# Designing a minibinder against a CHAP domain-containing protein

The target is a CHAP domain-containing protein from the Bacteroidota/Chlorobiota group.

Target sequence, possibly a single domain of the protein: MNSRTITLLMRYFWWLLLFFFLPSPLLLGRLVDTAQHYVGIKEEGQNRGYWIEKFQRLVGIPKGSPWCAAFVSWVLEQNKCKNPTTRSGVALKFVNKQSVKAKEVAKGYKKVGRNWLVIWKRGNSYKGHIGIVVNWGKISGETIEGNTGNGDIREGDGIYRKKRDIISTQSFKIEYFTPTEFSK

Starting binder, 71 residues: DDDDDARFAAQRAETLRIARASGSREEAMRRLKAAAKAKGTDVDLVPKGNNFYVITDDGNIFKITPEHIKQ

Structure prediction before any mutation:
């Protein structure tokens, strides 16, 4: 083994040590990082597909069920999230005592940031939608959402990173934000 | 659901109608506040840049632009 070969192996070893000894609590266990891994997954039929069916199975809902909350539940479970402990196919079950109202965020009374959950509600119904906040200002931010599309309306064909705002354009609107143990 | 959509559309249309008829941003804000009070509710009016936001008690947030307001 010549000197150049030993030098290359030592440089590779140092690179591996840097990888193993760069611990950051922000590199692991973050909901946004996990969710980003799934961006680009699309349905294989209406509310169906390999990954979508895994999400549905996690929360015990039938194949073909709306799956936005099942996806969020999957992301929480992959990070072993303990606040919230909720795992459900029902978006509105993610509203809890720690949730803040979207109107309080819009007024600037409450702050929302990375790894929060964002929750839509449709009027008086039990129907909701949910996503994971990448970043948020007062009126707008970025999210990662399952069972959504490229448009502004709720139309599900996959997992997308989206620009969203709190401005109401229909009765189905952002109403709550829920912190998680990974919130900033 | 259809009823929720109809109520939302009516509330939005009323908000825009009042703003358009007002002639100025300040008058739009006054009229929107007064109209809400007359119905036994309230709104918060949050200016931002050339726009303002109408935040209803039931959690709707409408954006009012200079184009909405007749000058």
């Amino acid at each position: 083994m010549n000197s150049r070969t030993i030098t290359l192996l030592m440089r590779y070893f140092w690179w591996l040590l840097l990888f193993f000894f760069l611990p950051s609590p922000l590199l692991l266990g973050r909901l946004v990082d996990t969710a980003q891994h799934y961006v680009g997954i699309k349905e294989e039929g209406q509310n169906r597909g390999y990954w979508i069916e895994k999400f549905q199975r996690l929360v015990g809902i039938p194949k073909g069920s709306p799956w936005c909350a099942a996806f969020v539940s999957w992301v929480l479970e992959q990070n072993k999230c303990k606040n919230p402990t909720t795992r459900s196919g029902v978006a509105l079950k993610f509203v809890n005592k720690q949730s803040v109202k979207a109107k309080e965020v819009a007024k600037g009374y409450k702050k929302v940031g990375r790894n929060w959950l964002v929750i839509w509600k449709r009027g008086n119904s039990y129907k909701g939608h949910i996503g994971i906040v990448v970043n948020w200002g007062k009126i707008s931010g970025e999210t990662i959402e399952g069972n959504t599309g490229n448009g502004d309306i709720r139309e599900g064909d996959g997992i997308y990173r989206k620009k969203r705002d709190i401005i109401s354009t229909q009765s189905f609107k952002i109403e709550y934000f829920t912190p998680t143990e990974f919130s900033k | 659901d259809d009823d929720d959509d109809a109520r939302f559309a009516a509330q939005r249309a009323e908000t825009l109608r009042i703003a358009r008829a007002s002639g100025s941003r300040e008058e739009a804000m006054r009229r929107l506040k007064a109209a809400a009070k007359a119905k036994g509710t309230d709104v918060d009016l949050v200016p931002k840049g050339n726009n303002f936001y109408v935040i209803t008690d039931d959690g709707n947030i409408f954006k009012i632009t200079p184009e909405h307001i007749k000058q």

All structures and binding outcomes here are computational predictions, not measurements.

## Mutant 1

What is the predicted effect on binding of changing the binder's lysine 63 to arginine? Neutral.

Lys63, in the binder's third strand, rests against target Ile167. Arginine keeps the positive charge and long side chain, which may explain the tolerance, although the mutant cannot be placed reliably on the target. The starting design remains the running best.

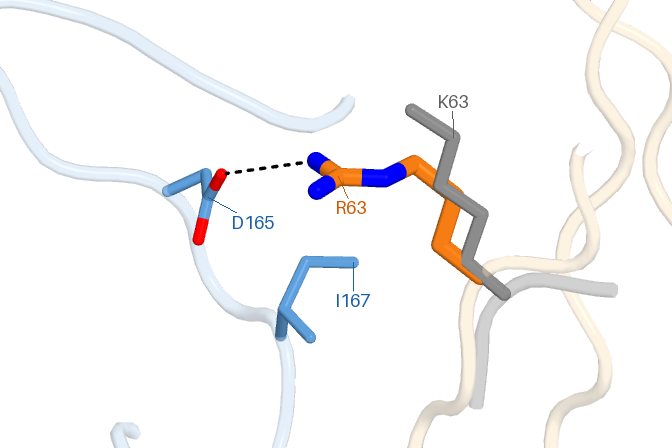
Lysine 63 to arginine near target Asp165 and Ile167, with the old side chain in gray, the new one in orange and target residues in blue. Each close-up shows one of several predicted models, with close polar atoms joined by dashes; the text counts only contacts that most of the models share.

## Mutant 2

Does predicted binding get better or worse with phenylalanine 8 to threonine plus tyrosine 53 to tryptophan? Worse, most likely.

Phe8, in the binder's first helix, lies across the target loop from Ser168 to Ser171. Binder Tyr53, in the second strand, meets target Ile139 and Ile167. Threonine may be too small and polar, or tryptophan too bulky, but no dependable complex emerges and the effects cannot be separated. Both mutations are dropped.

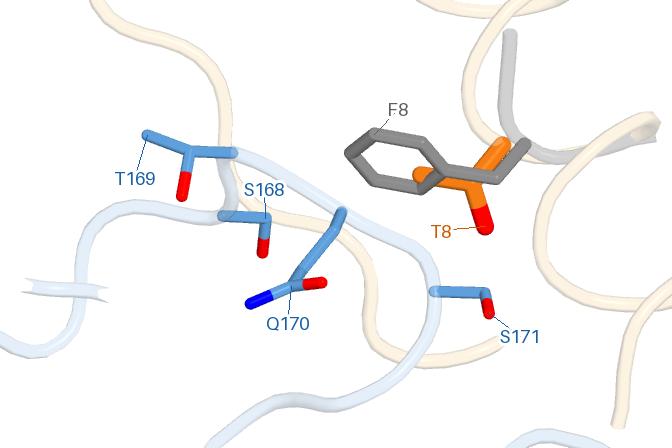
Phenylalanine 8 to threonine, overlaid on the earlier pose beside target Ser168 through Ser171.

## Mutant 3

Is aspartate 44 to lysine, together with isoleucine 61 to proline, a gain or a loss for predicted binding? Seemingly a loss.

Binder Asp44, in the first strand, forms a salt bridge with target Lys107. Binder Ile61, in the third, nestles against target Ile166 and Ile167 while its backbone hydrogen-bonds to target Ser168. The mutant's placement is uncertain, but either mutation could hurt: lysine brings like charges together, and proline lacks the backbone NH that a strand uses for hydrogen bonding. Neither is kept.

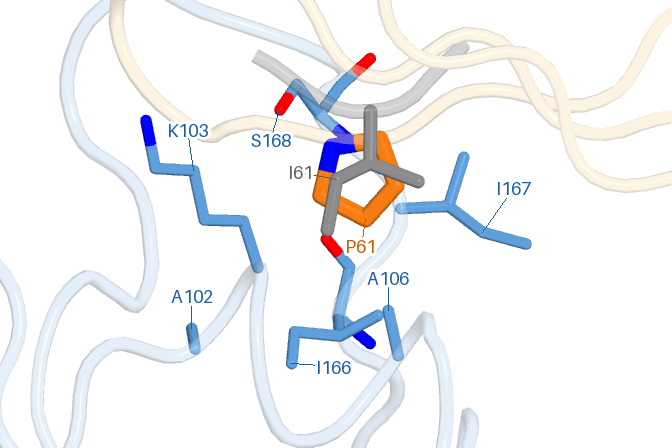
Isoleucine 61 to proline, overlaid on the earlier pose near target Ala106, Ile166, Ile167 and Ser168.

## Mutant 4

Does phenylalanine 8 to aspartate, with tyrosine 53 to phenylalanine, leave binding unchanged? No, predicted binding goes down.

Binder position 53 keeps its ring and loses only a hydroxyl, whereas position 8 trades the ring that covered target Ser168 through Ser171 for a short, charged group. The latter seems the likelier cause, though there is no trustworthy structure to support that inference. The pair is discarded.

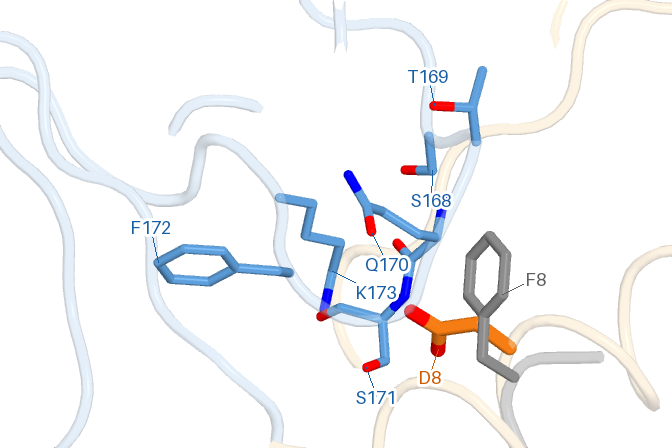
Phenylalanine 8 to aspartate, superimposed on the earlier pose beside target Ser168 through Lys173.

## Mutant 5

What is the call on asparagine 60 to aspartate: keep, cut or indifferent? Cut; predicted binding worsens.

Asn60, in the binder's third strand, hydrogen-bonds to target Lys173. A negative charge beside lysine looks attractive, yet the mutant finds no convincing position on the target. One possibility is that a carboxylate costs more than a neutral amide to pull out of water.

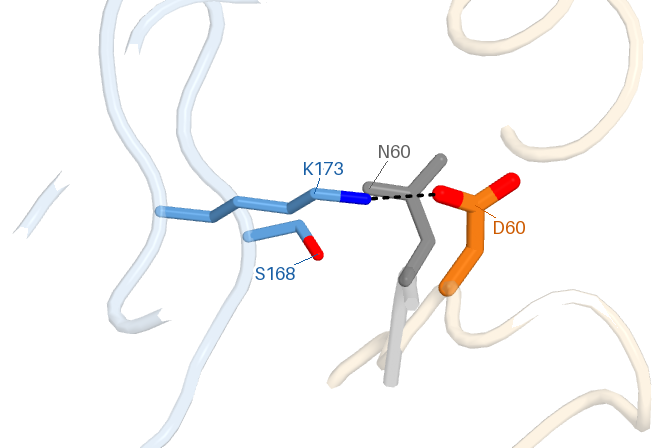
Asparagine 60 to aspartate near target Ser168 and Lys173.

## Mutant 6

How do arginine 7 to leucine and phenylalanine 8 to threonine affect predicted binding? Negatively.

Binder Arg7, in the first helix, has no lasting target contact, while its neighbor Phe8 covers the target loop around Thr169. The new contacts are uncertain. Threonine at position 8 has now accompanied losses with different partners, which casts suspicion on it without isolating it. Neither mutation stays.

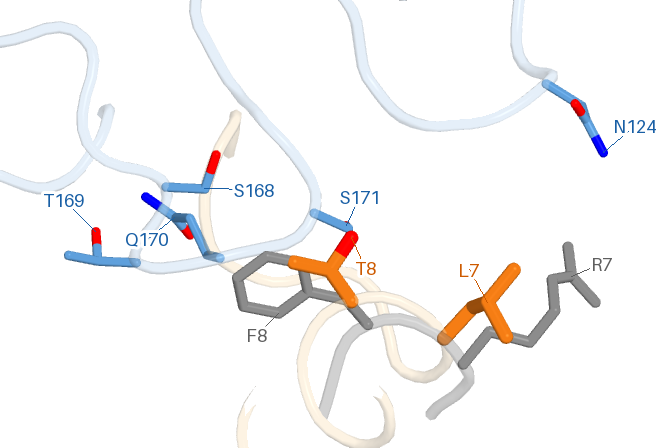
Arginine 7 to leucine and phenylalanine 8 to threonine, overlaid on the earlier pose near target Asn124 and Ser168 through Ser171.

## Mutant 7

Is binding expected to be better or worse with aspartate 1 to threonine and aspartate 4 to alanine? Most likely neither.

At the binder's tip, Asp1 touches target Arg122 and forms a salt bridge with target Lys127. Asp4, in the first helix, meets target Gly123 and hydrogen-bonds to the backbone of target Asn124. Their replacements merely graze the target around Arg122, so the lost polar contacts appear to contribute little. The running best is unchanged.

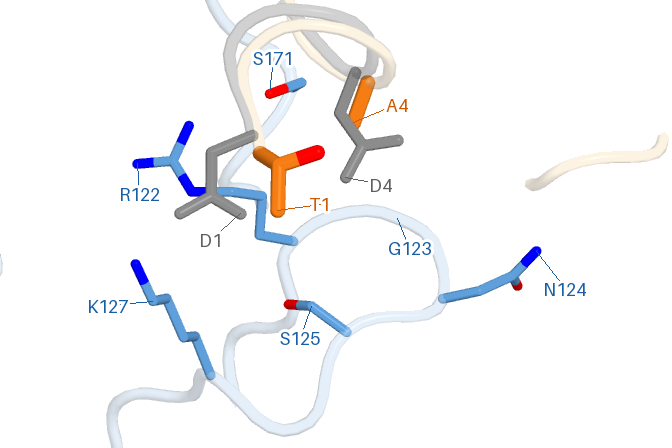
Aspartate 1 to threonine and aspartate 4 to alanine near target Arg122, Gly123, Asn124 and Lys127.

## Mutant 8

Do phenylalanine 8 to tyrosine and arginine 12 to isoleucine add up to a gain or a loss? Seemingly a loss in predicted binding.

Both sit in the binder's first helix, where Arg12 only brushes target Ser168. Tyrosine preserves the ring of Phe8 but adds a polar hydroxyl that may fit poorly against the target loop. With no reliable pose, the mutation at position 12 remains a possible cause too. Both are set aside.

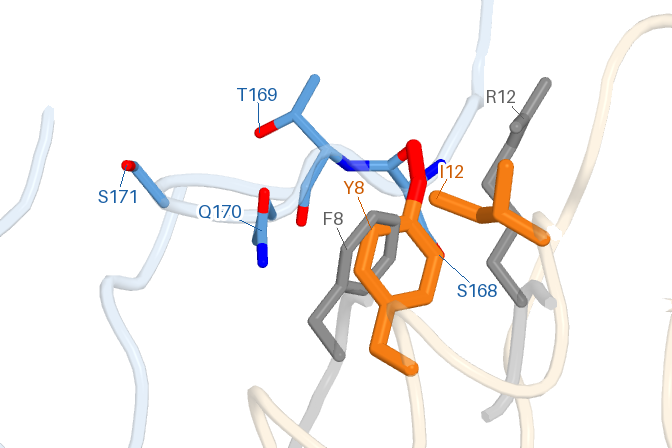
Phenylalanine 8 to tyrosine and arginine 12 to isoleucine beside target Ser168 through Ser171.

## Mutant 9

Does phenylalanine 8 to lysine leave binding where it is? No, predicted binding falls.

Here binder position 8 changes alone, and the mutant has no well-defined placement. Although target Ser168 through Ser171 are polar residues, the surface they present seems to suit a hydrophobic partner better than a charged one. The starting design is still the running best.

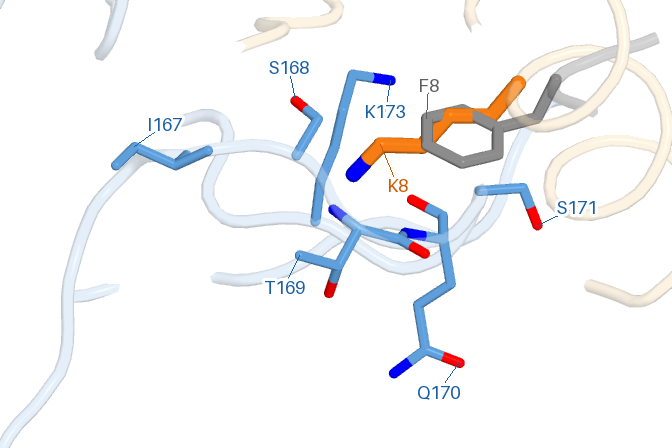
Phenylalanine 8 to lysine, superimposed on the earlier pose near target Ile167 through Ser171 and Lys173.

## Mutant 10

Keep, cut or indifferent for asparagine 60 to glutamate? Cut; computed binding weakens.

Glutamate reaches farther than aspartate, but it too yields no dependable complex when it replaces the amide bonded to target Lys173. That both acids fare worse suggests that charge, more than length, is the difficulty at this binder position.

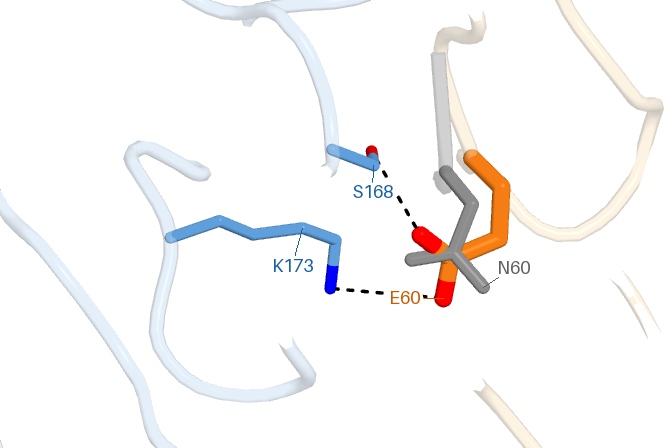
Asparagine 60 to glutamate near target Ser168 and Lys173.

## Mutant 11

What effect do aspartate 1 to glutamate and phenylalanine 8 to leucine have on predicted binding? A positive one.

Binder Leu8 sits against target Ser168 and Gln170. Binder Glu1 only skims target Arg122 and Ser171, and the bridge to target Lys127 is gone. Elsewhere, binder Asp4 leaves target Gly123, binder Asp5 gains a hydrogen bond to the backbone of target Ser171, and the backbone of binder Gly59 bonds to target Lys173.

Leucine, hydrophobic but smaller than phenylalanine, may let the neighboring residues settle closer, although neither mutation is tested alone. Both enter the new running best.

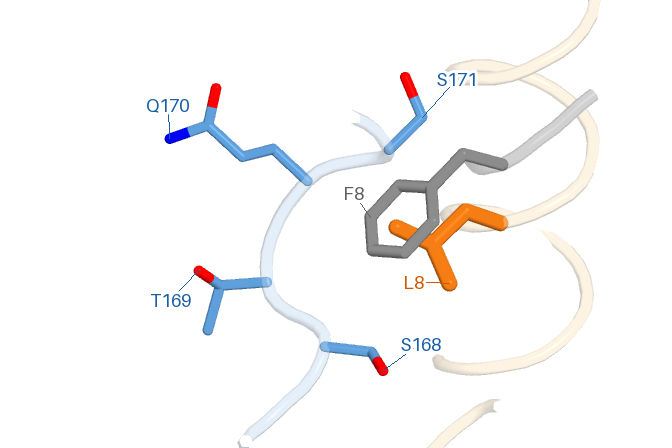
Phenylalanine 8 to leucine beside target Ser168 through Ser171.

## Mutant 12

Does predicted binding improve or worsen with isoleucine 55 to valine and phenylalanine 62 to leucine? Most likely it gets far worse.

Binder Ile55, in the second strand, presses against target Ala106 and Lys107, and binder Phe62, in the third, against target Ser168. Both replacements are hydrophobic but smaller, and no credible pose results. The lost bulk may loosen the interface or the binder's own fold, so even conservative mutations can be costly. Neither is kept.

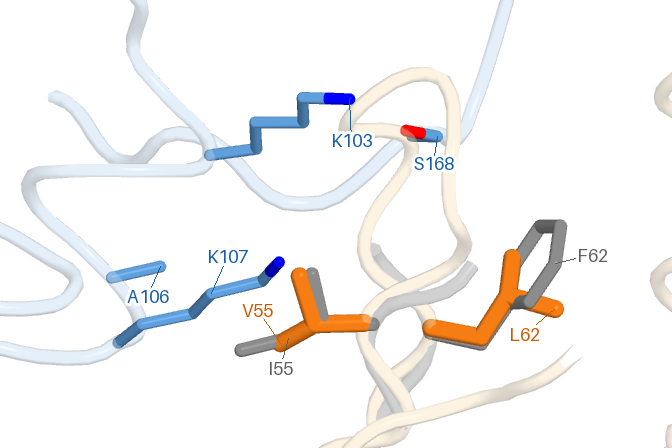
Isoleucine 55 to valine and phenylalanine 62 to leucine, overlaid on the earlier pose near target Lys103, Ala106, Lys107 and Ser168.

## Mutant 13

Is asparagine 60 to aspartate, paired with isoleucine 61 to valine, a predicted gain or loss? Seemingly neither; a wash.

The binder shifts on the target. Its Asp60 forms a salt bridge with target Lys103, giving up asparagine's contacts with target Ser168 and Lys173. Its Val61 retains the backbone bonds to Ser168 and the contact with target Ile166, but exchanges target Ile167 for Ile139.

Binder Arg12, Asp44 and Tyr53 pick up target Thr169, Lys138 and Asp165, respectively, while binder Asp5 loses target Arg122 and Ser171. These changes appear to cancel, and the running best stays as it is.

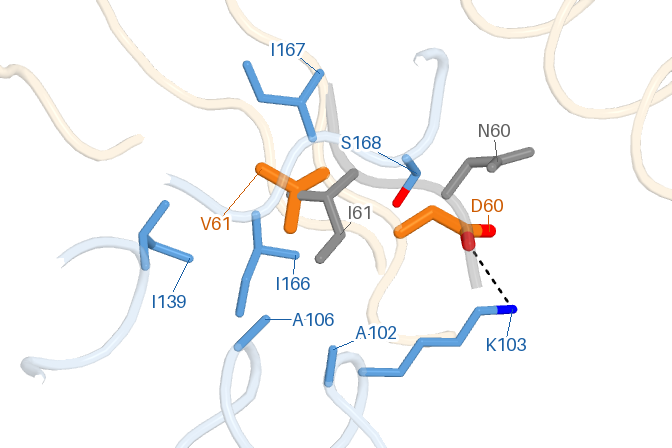
Asparagine 60 to aspartate and isoleucine 61 to valine near target Lys103, Ile139 and Ile166 through Ser168.

## Mutant 14

Do methionine 29 to lysine and lysine 48 to tyrosine leave binding unchanged? No, predicted binding goes up.

Position 29, in the binder's second helix, makes no persistent target contact before or after. In the first strand, Lys48 also makes none, but Tyr48 lies against target Lys138 and Ile139. An aromatic ring suits both isoleucine and the hydrocarbon stem of lysine, making tyrosine the likelier contributor, though it is not isolated. Both mutations are carried forward.

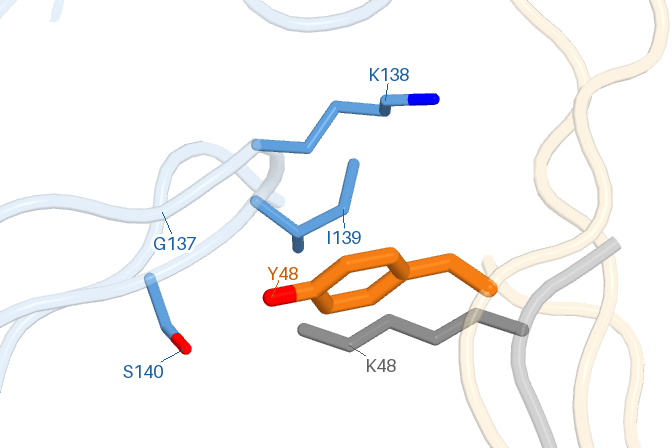
Lysine 48 to tyrosine beside target Gly137 through Ser140.

## Mutant 15

What is the call on proline 47 to lysine: keep, cut or indifferent? Keep; predicted binding improves.

Neither residue at this first-strand position holds a contact with the target, so the effect appears indirect. Binder Tyr48 now touches target Ala106 and hydrogen-bonds to its backbone. Binder Ile61 also reaches Ala106, while binder Asp44 stops packing against target Lys107. Removing proline may free the strand to position the tyrosine better. This mutant becomes the running best.

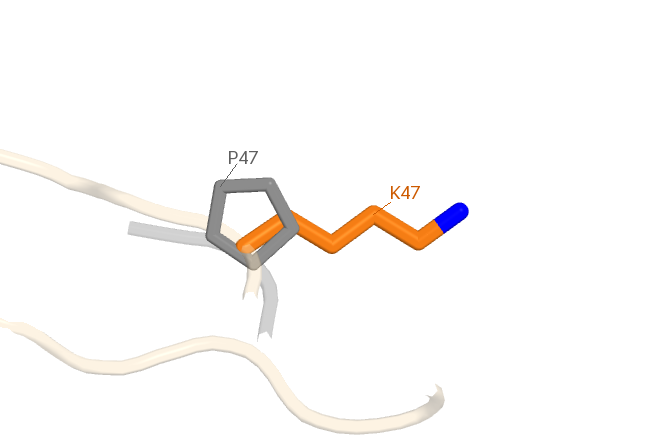
Proline 47 to lysine, with no target residue near enough to be drawn.

## Mutant 16

On this running best, what is the predicted effect of asparagine 60 to aspartate? Negative.

Binder Asp60 makes a salt bridge with target Lys173 in place of the hydrogen bond, but no longer rests on target Ser168. Binder Ile61 loses target Ala106, while binder Asp44 regains its packing against target Lys107. The salt bridge apparently fails to repay the lost packing and the cost of taking a charge out of water. Asparagine stays.

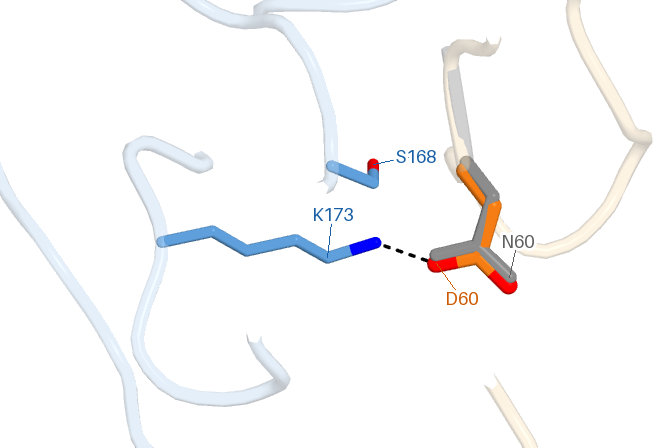
Asparagine 60 to aspartate beside target Ser168 and Lys173.

## Mutant 17

Is predicted binding better or worse with tyrosine 48 to histidine and phenylalanine 62 to methionine? Worse, most likely.

The shorter binder His48 keeps target Ile139 but loses target Lys138 and Ala106, including the backbone hydrogen bond. Binder Met62 does not maintain phenylalanine's contact with target Ser168. New contacts from binder Asp5, Arg12 and Asp44, to target Arg122, Ser168 and Lys107 respectively, seem not to compensate. Either mutation could be responsible, and both are dropped.

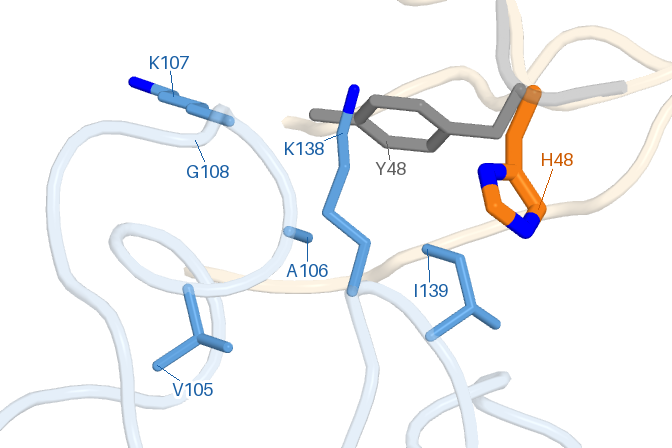
Tyrosine 48 to histidine near target Ala106, Lys107, Lys138 and Ile139.

## The final design

The overall best is mutant 15, predicted to bind far better than the start. It carries aspartate 1 to glutamate, phenylalanine 8 to leucine, methionine 29 to lysine, proline 47 to lysine and lysine 48 to tyrosine.

Final sequence: EDDDDARLAAQRAETLRIARASGSREEAKRRLKAAAKAKGTDVDLVKYGNNFYVITDDGNIFKITPEHIKQ

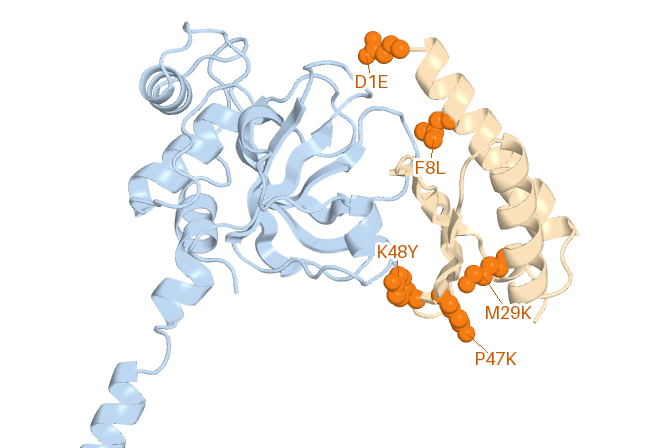
The whole final complex, with the target in pale blue, the binder in pale orange and side chains that differ from the start as orange spheres.

## What this target wants from a binder

The predictions favor strands bearing substantial hydrophobic side chains. Binder Tyr48, Tyr53, Ile55 and Ile61 together cover target Ala106, Ile139, Ile166, Ile167 and nearby lysines, and binder Phe62 rests on target Ser168. Tyrosine at 48 offers both a ring and a hydrogen bond, and the design does better with lysine than proline just before it. Position 61 appears to need a backbone free to bond with target Ser168.

Along the target's Ser168 to Lys173 stretch, the favored binder has nonpolar leucine at 8, neutral asparagine at 60, and hydrogen bonds from Asp5 and the Gly59 backbone. Binder positions 1, 4 and 63 seem more forgiving.

The predictions disfavor polar or charged residues at 8 and an acid introduced alone at 60. Paired mutations also caution against shrinking 55 and 62 together, combining histidine at 48 with methionine at 62, and combining lysine at 44 with proline at 61.